Side-chain swaps in a nanobody against a Paenibacillus immunity protein

This site on immunity protein 50 of a Paenibacillus polymorphic toxin system posed a mixed chemical problem. Its strands presented aliphatic and aromatic side chains among acidic ones, so a binder had to cover greasy surface without stranding nearby charges. All structures and effects described here came from a prediction model, and real binding may differ.

Target sequence: MFITEFHFLKVLNKYFEEVSVLETQLEYKEVDSTYIIKLQFKSIQNLNLSCTTDYGIQLSSFEITDISDDGWSDLNYKVNDYETENVKFYCNEIEIISVTRM

Starting nanobody: QVQLVESGGGSVQAGGSLRLSCAASGRTSSLNAMAWFRQAPGKERENVAVIILKSGRAYYAESVKGRFTISRDNAKNTVYLQMNSLKPEDTAVYYCAASKTRNLIFLLIGKFDYWGQGTQVTVSS

Numbering runs sequentially along each chain, without an antibody scheme. Every swap was made in the nanobody and judged against the parent sequence, the best design up to that round.

Round 1. R57M, in CDR2, was predicted to bind better and became the parent sequence. The arginine had formed a salt bridge with target D66 and contacted N76 and Y77; methionine lay against target I94 instead. Binder Y59 and L104 picked up target V99 and I96, respectively, suggesting that added hydrophobic contact outweighed the lost polar bonds.

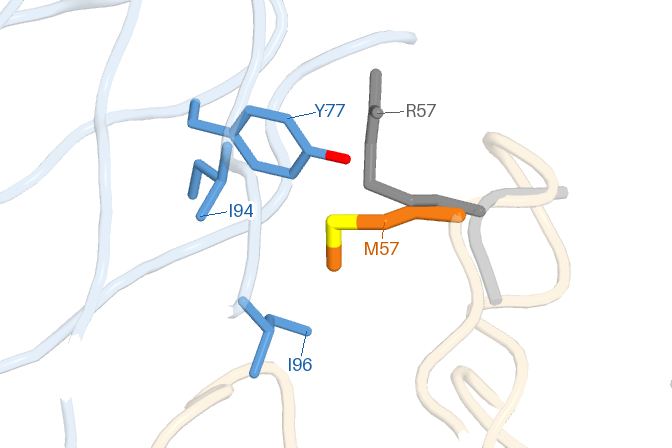
R57M near target Y77, I94 and I96, with the old binder laid onto the new pose (old side chain gray, new orange, target blue). In every panel, a dashed line is a polar contact in that particular model; the text counts only contacts that most of the models share.

Round 2. I109L, in CDR3, was expected to hurt and was dropped. Leucine touched target Y28 and Y35 just as isoleucine had, so the contacts did not explain the loss. The position of the branch may have mattered.

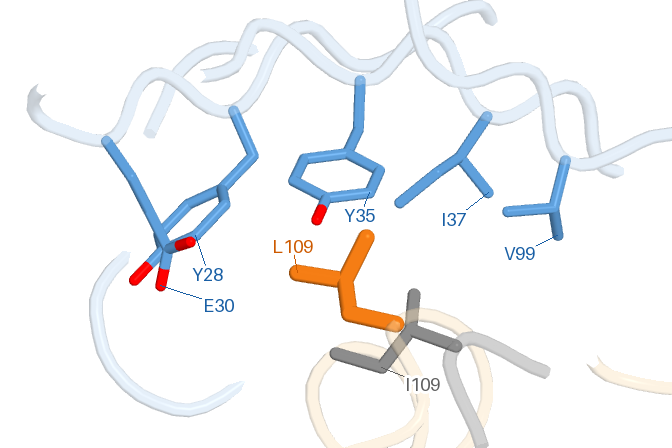
I109L beside target Y28, Y35 and I37.

Round 3. I52V with I109Q was strongly disfavored by the calculation, which found no reliable binding arrangement. Binder I52 had lacked a consistent partner, while I109 had rested on target Y28 and Y35. A polar amide against those rings was the likelier culprit, though the pairing left that unproven.

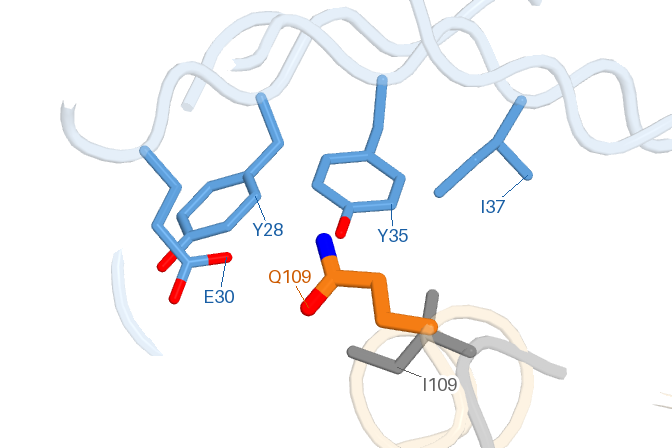
I109Q beside target Y28, Y35 and I37.

Round 4. F112P was expected to give a stronger binder and joined R57M in the parent sequence. Neither residue made lasting contact with the target, yet the nanobody shifted. Binder V50 reached target I96, I52 took over from M57 on target I94, and K54 hydrogen-bonded to target S68. Proline restricts the backbone, so it probably acted through the shape of CDR3.

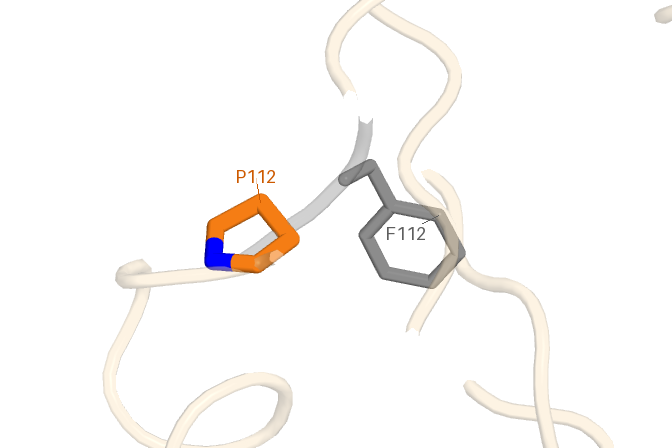
F112P, with no target residue near enough to draw.

Round 5. Y59F was predicted to bind much worse. Tyrosine had lain along target I96 through V99 and hydrogen-bonded to the V99 backbone. With phenylalanine the nanobody moved, and the ring settled among target I64, I94 and I96. The hydroxyl had apparently helped hold the binder in register with that strand.

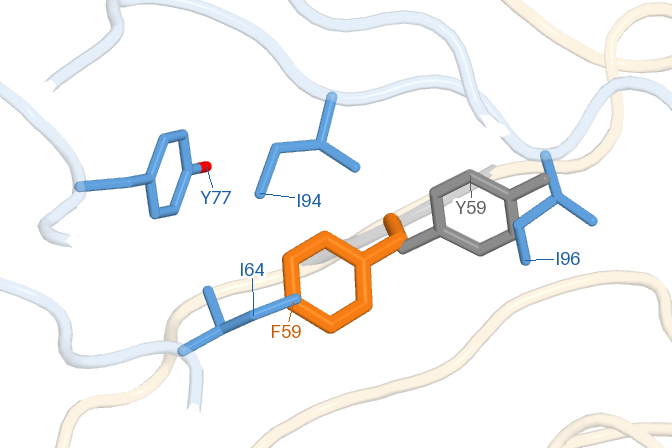
Y59F near target I64, I94 and I96, with the old binder laid onto the new pose.

Round 6. T101Y left predicted binding about the same, and the parent sequence stayed. Threonine had touched target T65, whereas the larger ring leaned on D66, seemingly an even exchange.

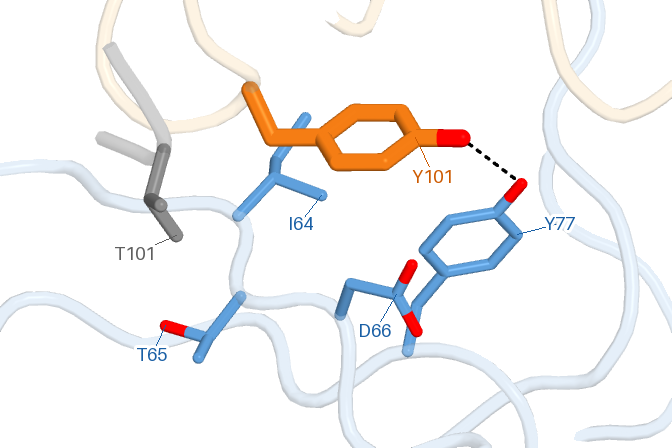
T101Y beside target T65 and D66.

Round 7. M57L with I105Q was expected to be a far weaker binder. Position 57 moved from target E95 and I96 to I94. Glutamine kept isoleucine's partners, target M1 and F62, and added a hydrogen bond to the F62 backbone, but CDR2 lost hydrophobic contacts and its salt bridge to target D66. Either those losses or a polar group on greasy surface could have been responsible.

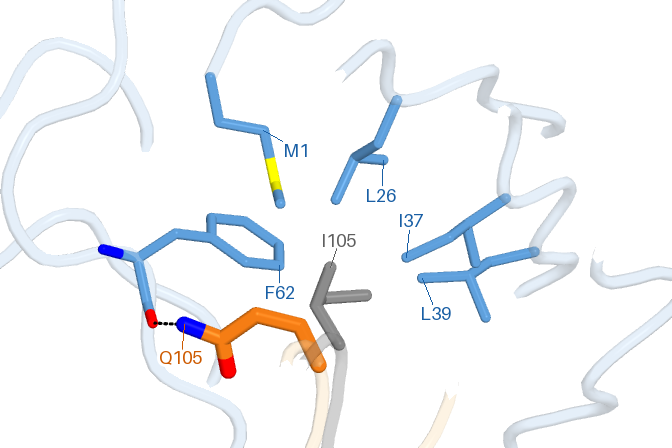
I105Q beside target M1 and F62.

Round 8. The calculation disfavored T101K with L104S. Position 101 moved from target T65 to E63, while serine gave up leucine's contact with target I64. Uncovering that isoleucine was a plausible cost, although neither swap was tested alone.

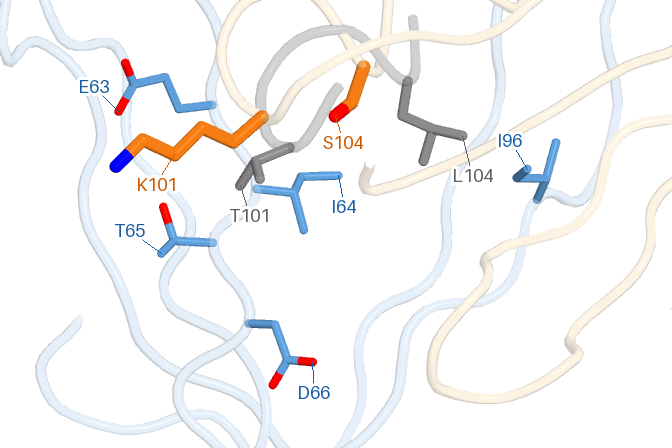
T101K and L104S near target E63, I64 and T65.

Round 9. N32L, in CDR1, was expected neither to help nor to hurt and was not kept. Leucine sat against target I64, which asparagine had only grazed, and binder T101 gained a backbone hydrogen bond to the same residue. Why these additions brought no benefit was unclear.

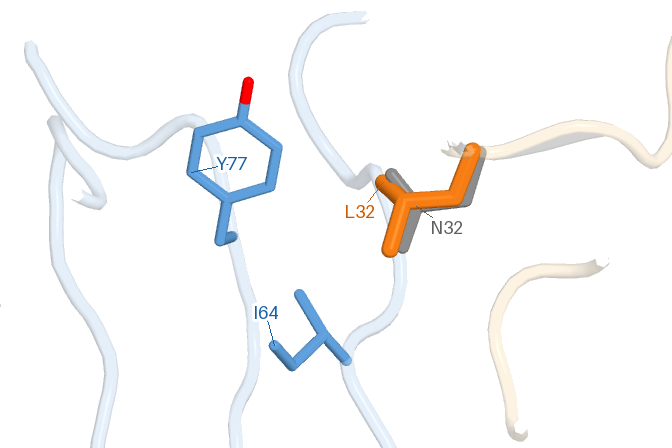
N32L beside target I64 and Y77.

Round 10. I109Y was predicted to bind far worse. Isoleucine had nestled against target Y28, Y35 and I37, but with tyrosine the model could not place the nanobody convincingly. The ring was probably too bulky for that space.

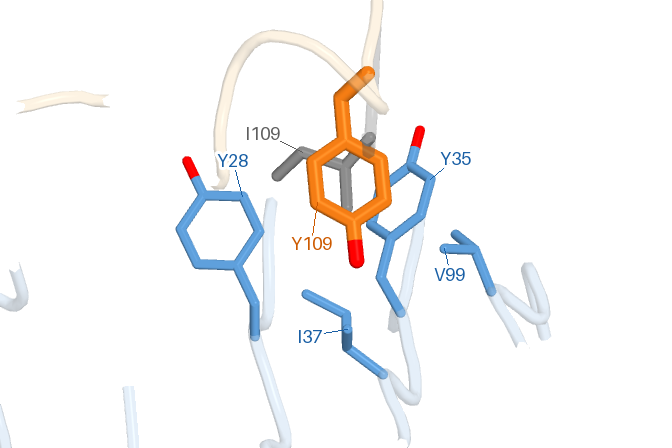
I109Y among target Y28, Y35, I37 and V99.

Round 11. F106Y made little difference to the calculation and was set aside. Both rings rested on target Y28, and the added hydroxyl found no evident partner.

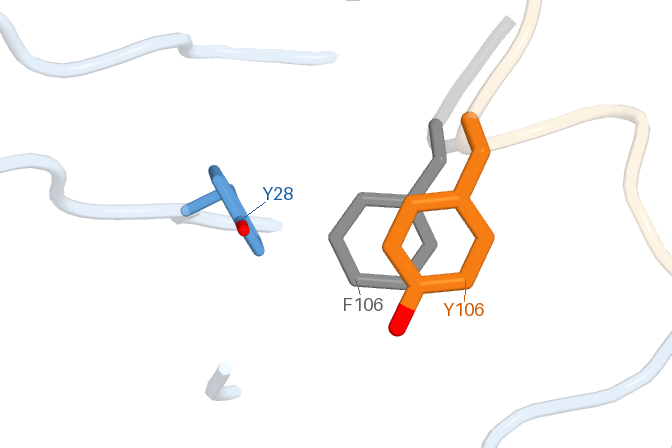
F106Y beside target Y28.

Round 12. M57R with K111N was predicted to bind about as well as the parent sequence, which stayed. Methionine had touched target E95 and I96; arginine formed salt bridges with E93 and E95, albeit near the like-charged target K42. Asparagine, meanwhile, lost lysine's salt bridge to target E30. A gain and a loss may have cancelled.

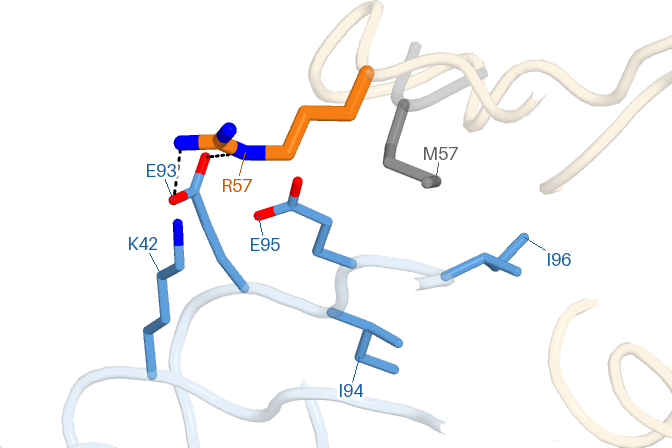
M57R near target K42, E93 and E95.

Round 13. I52L was essentially neutral in the calculation and was not adopted. Isoleucine had pressed against target I94, whereas leucine merely brushed I94 and Y77, suggesting that this contact contributed little.

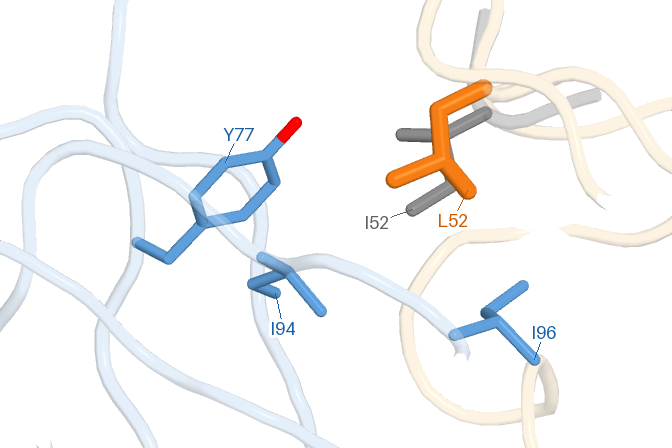
I52L near target Y77 and I94.

Round 14. K54D with K111V was expected to hurt badly, and no credible complex emerged. Binder K54 had paired with target D66 and D69, and K111 with target E30. The swaps removed these pairings and introduced a carboxylate beside an acidic patch. Repulsion was a reasonable suspect, but the two effects could not be separated.

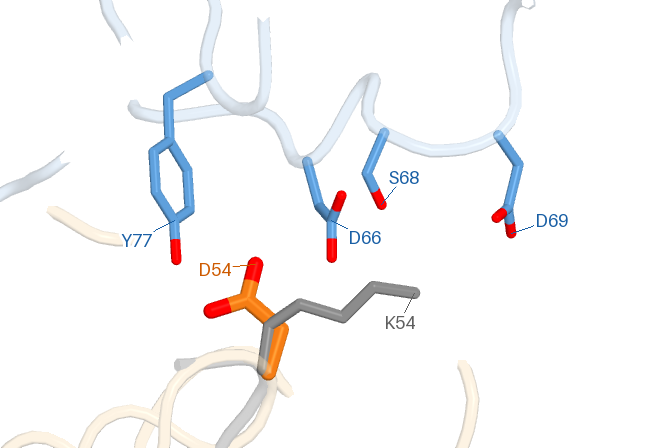
K54D near target D66, S68 and D69, with the variant laid onto the earlier pose.

Round 15. I109F was heavily disfavored by the calculation. The ring kept target Y35 and I37 but exchanged Y28 for V99, and the nanobody shifted, breaking the salt bridge from its framework E44 to target R101. Given the other swaps at 109, hydrophobicity alone seemed insufficient without isoleucine's shape.

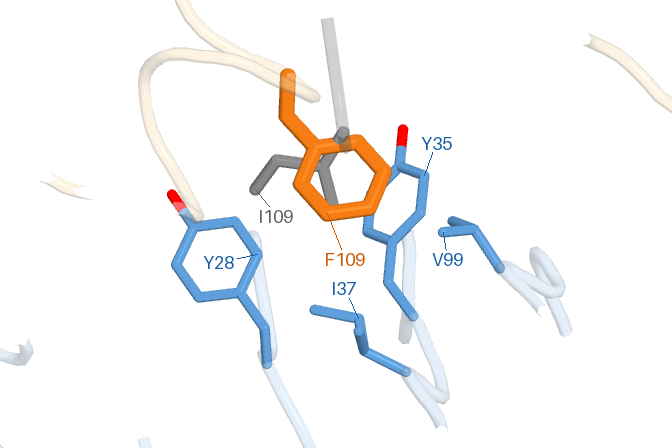
I109F among target Y28, Y35, I37 and V99.

Round 16. Y59S with R102M was expected to be a weaker binder. Serine touched only target I96 and bonded to its backbone, giving up tyrosine's reach to V99. Methionine scarcely met target E63, where arginine had contacted E63 and hydrogen-bonded to target Y82. Both positions lost contacts, so either could have caused the decline.

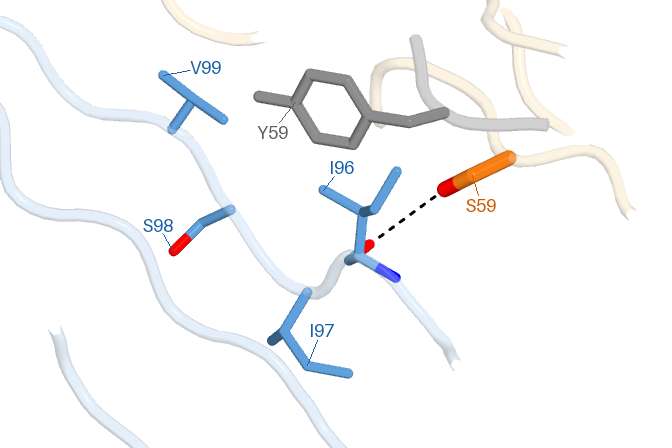
Y59S beside target I96 through V99.

Round 17. With K54S, predicted binding barely changed, and lysine was retained. Serine exchanged the links to target D66, S68 and D69 for a hydrogen bond to target Y77. The positive charge thus looked dispensable, which pointed to the added negative charge or the swap at 111 as the trouble in round 14.

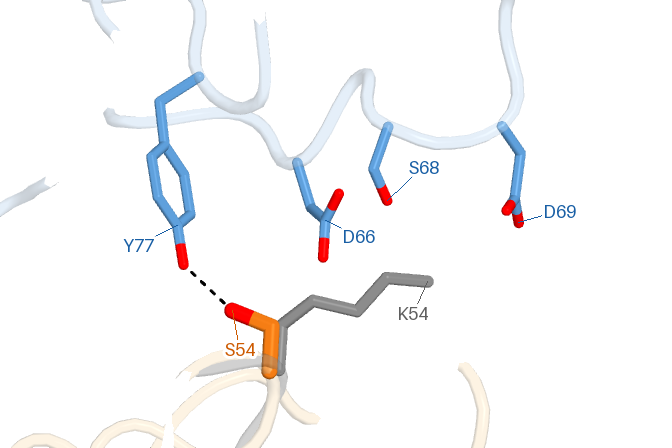
K54S near target D66, D69 and Y77.

Round 18. M57R with F106G was favored by the calculation, and both entered the parent sequence. Arginine again bridged to target E93 and E95, different partners from its original D66, while glycine surrendered the contact with target Y28. As in round 12, binder R102 gained a backbone hydrogen bond to target I64. Keeping K111 may have let a benefit from arginine show, or glycine may have relaxed the loop; neither swap was isolated.

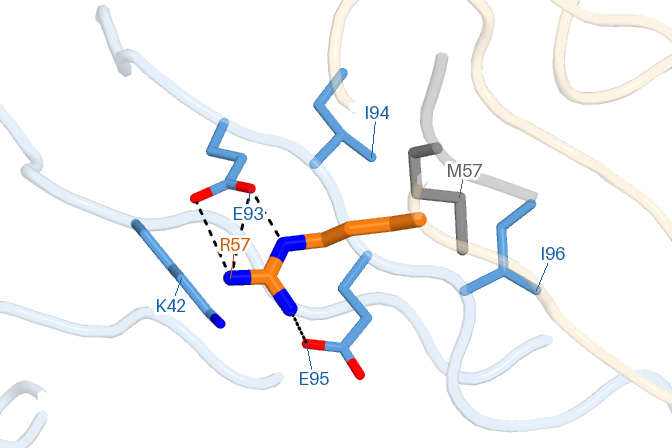
M57R near target K42, E93 and E95.

Round 19. L108G was predicted to bind much worse and was discarded. Leucine had covered target I96 and V99, and with glycine no dependable pose remained. Removing that hydrophobic cover, perhaps also loosening CDR3, was the likely cause.

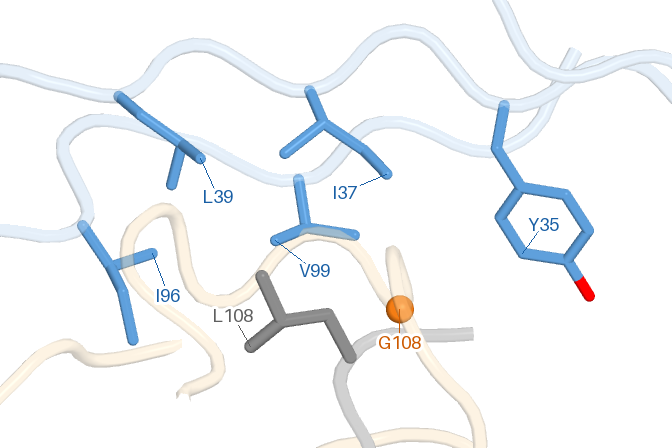
L108G near target I96 and V99, with the variant laid onto the earlier pose.

The best design came from round 18. It had a confidently modelled interface and was predicted to bind far better than the start, yet differed only by F106G and F112P, since position 57 had returned to arginine.

Final nanobody: QVQLVESGGGSVQAGGSLRLSCAASGRTSSLNAMAWFRQAPGKERENVAVIILKSGRAYYAESVKGRFTISRDNAKNTVYLQMNSLKPEDTAVYYCAASKTRNLIGLLIGKPDYWGQGTQVTVSS

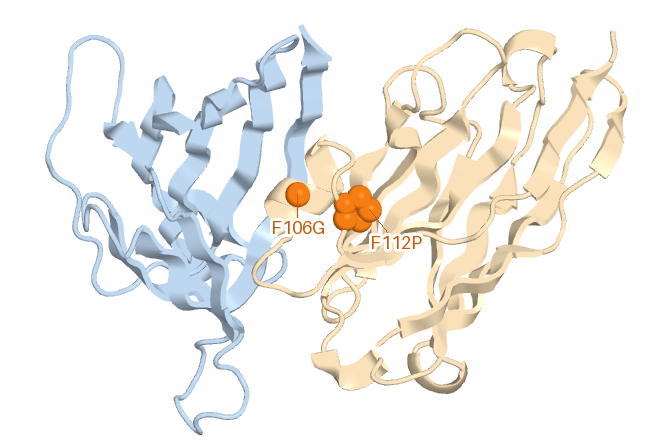
The final complex, with the target pale blue, the binder pale orange and side chains that differ from the start as orange spheres.

Overall, the predictions favored a closely fitted hydrophobic center with charged partners around it. The clearest preferences were binder I109 against target Y28 and Y35, L108 over target I96 and V99, and Y59 with its hydrogen bond to the target V99 backbone. Paired swaps gave less certain support for keeping L104 on target I64 and I105 on target F62. Proline at 112 was favored without touching the target, and position 106 needed no ring.

Around that center, binder R57 met target E93 and E95, R102 met E63, and K111 met E30, while neutral serine could replace K54. The calculations argued against aromatic rings or even leucine at 109, removing the hydroxyl at 59, stripping the side chain from 108 and, more tentatively, placing an acid at 54.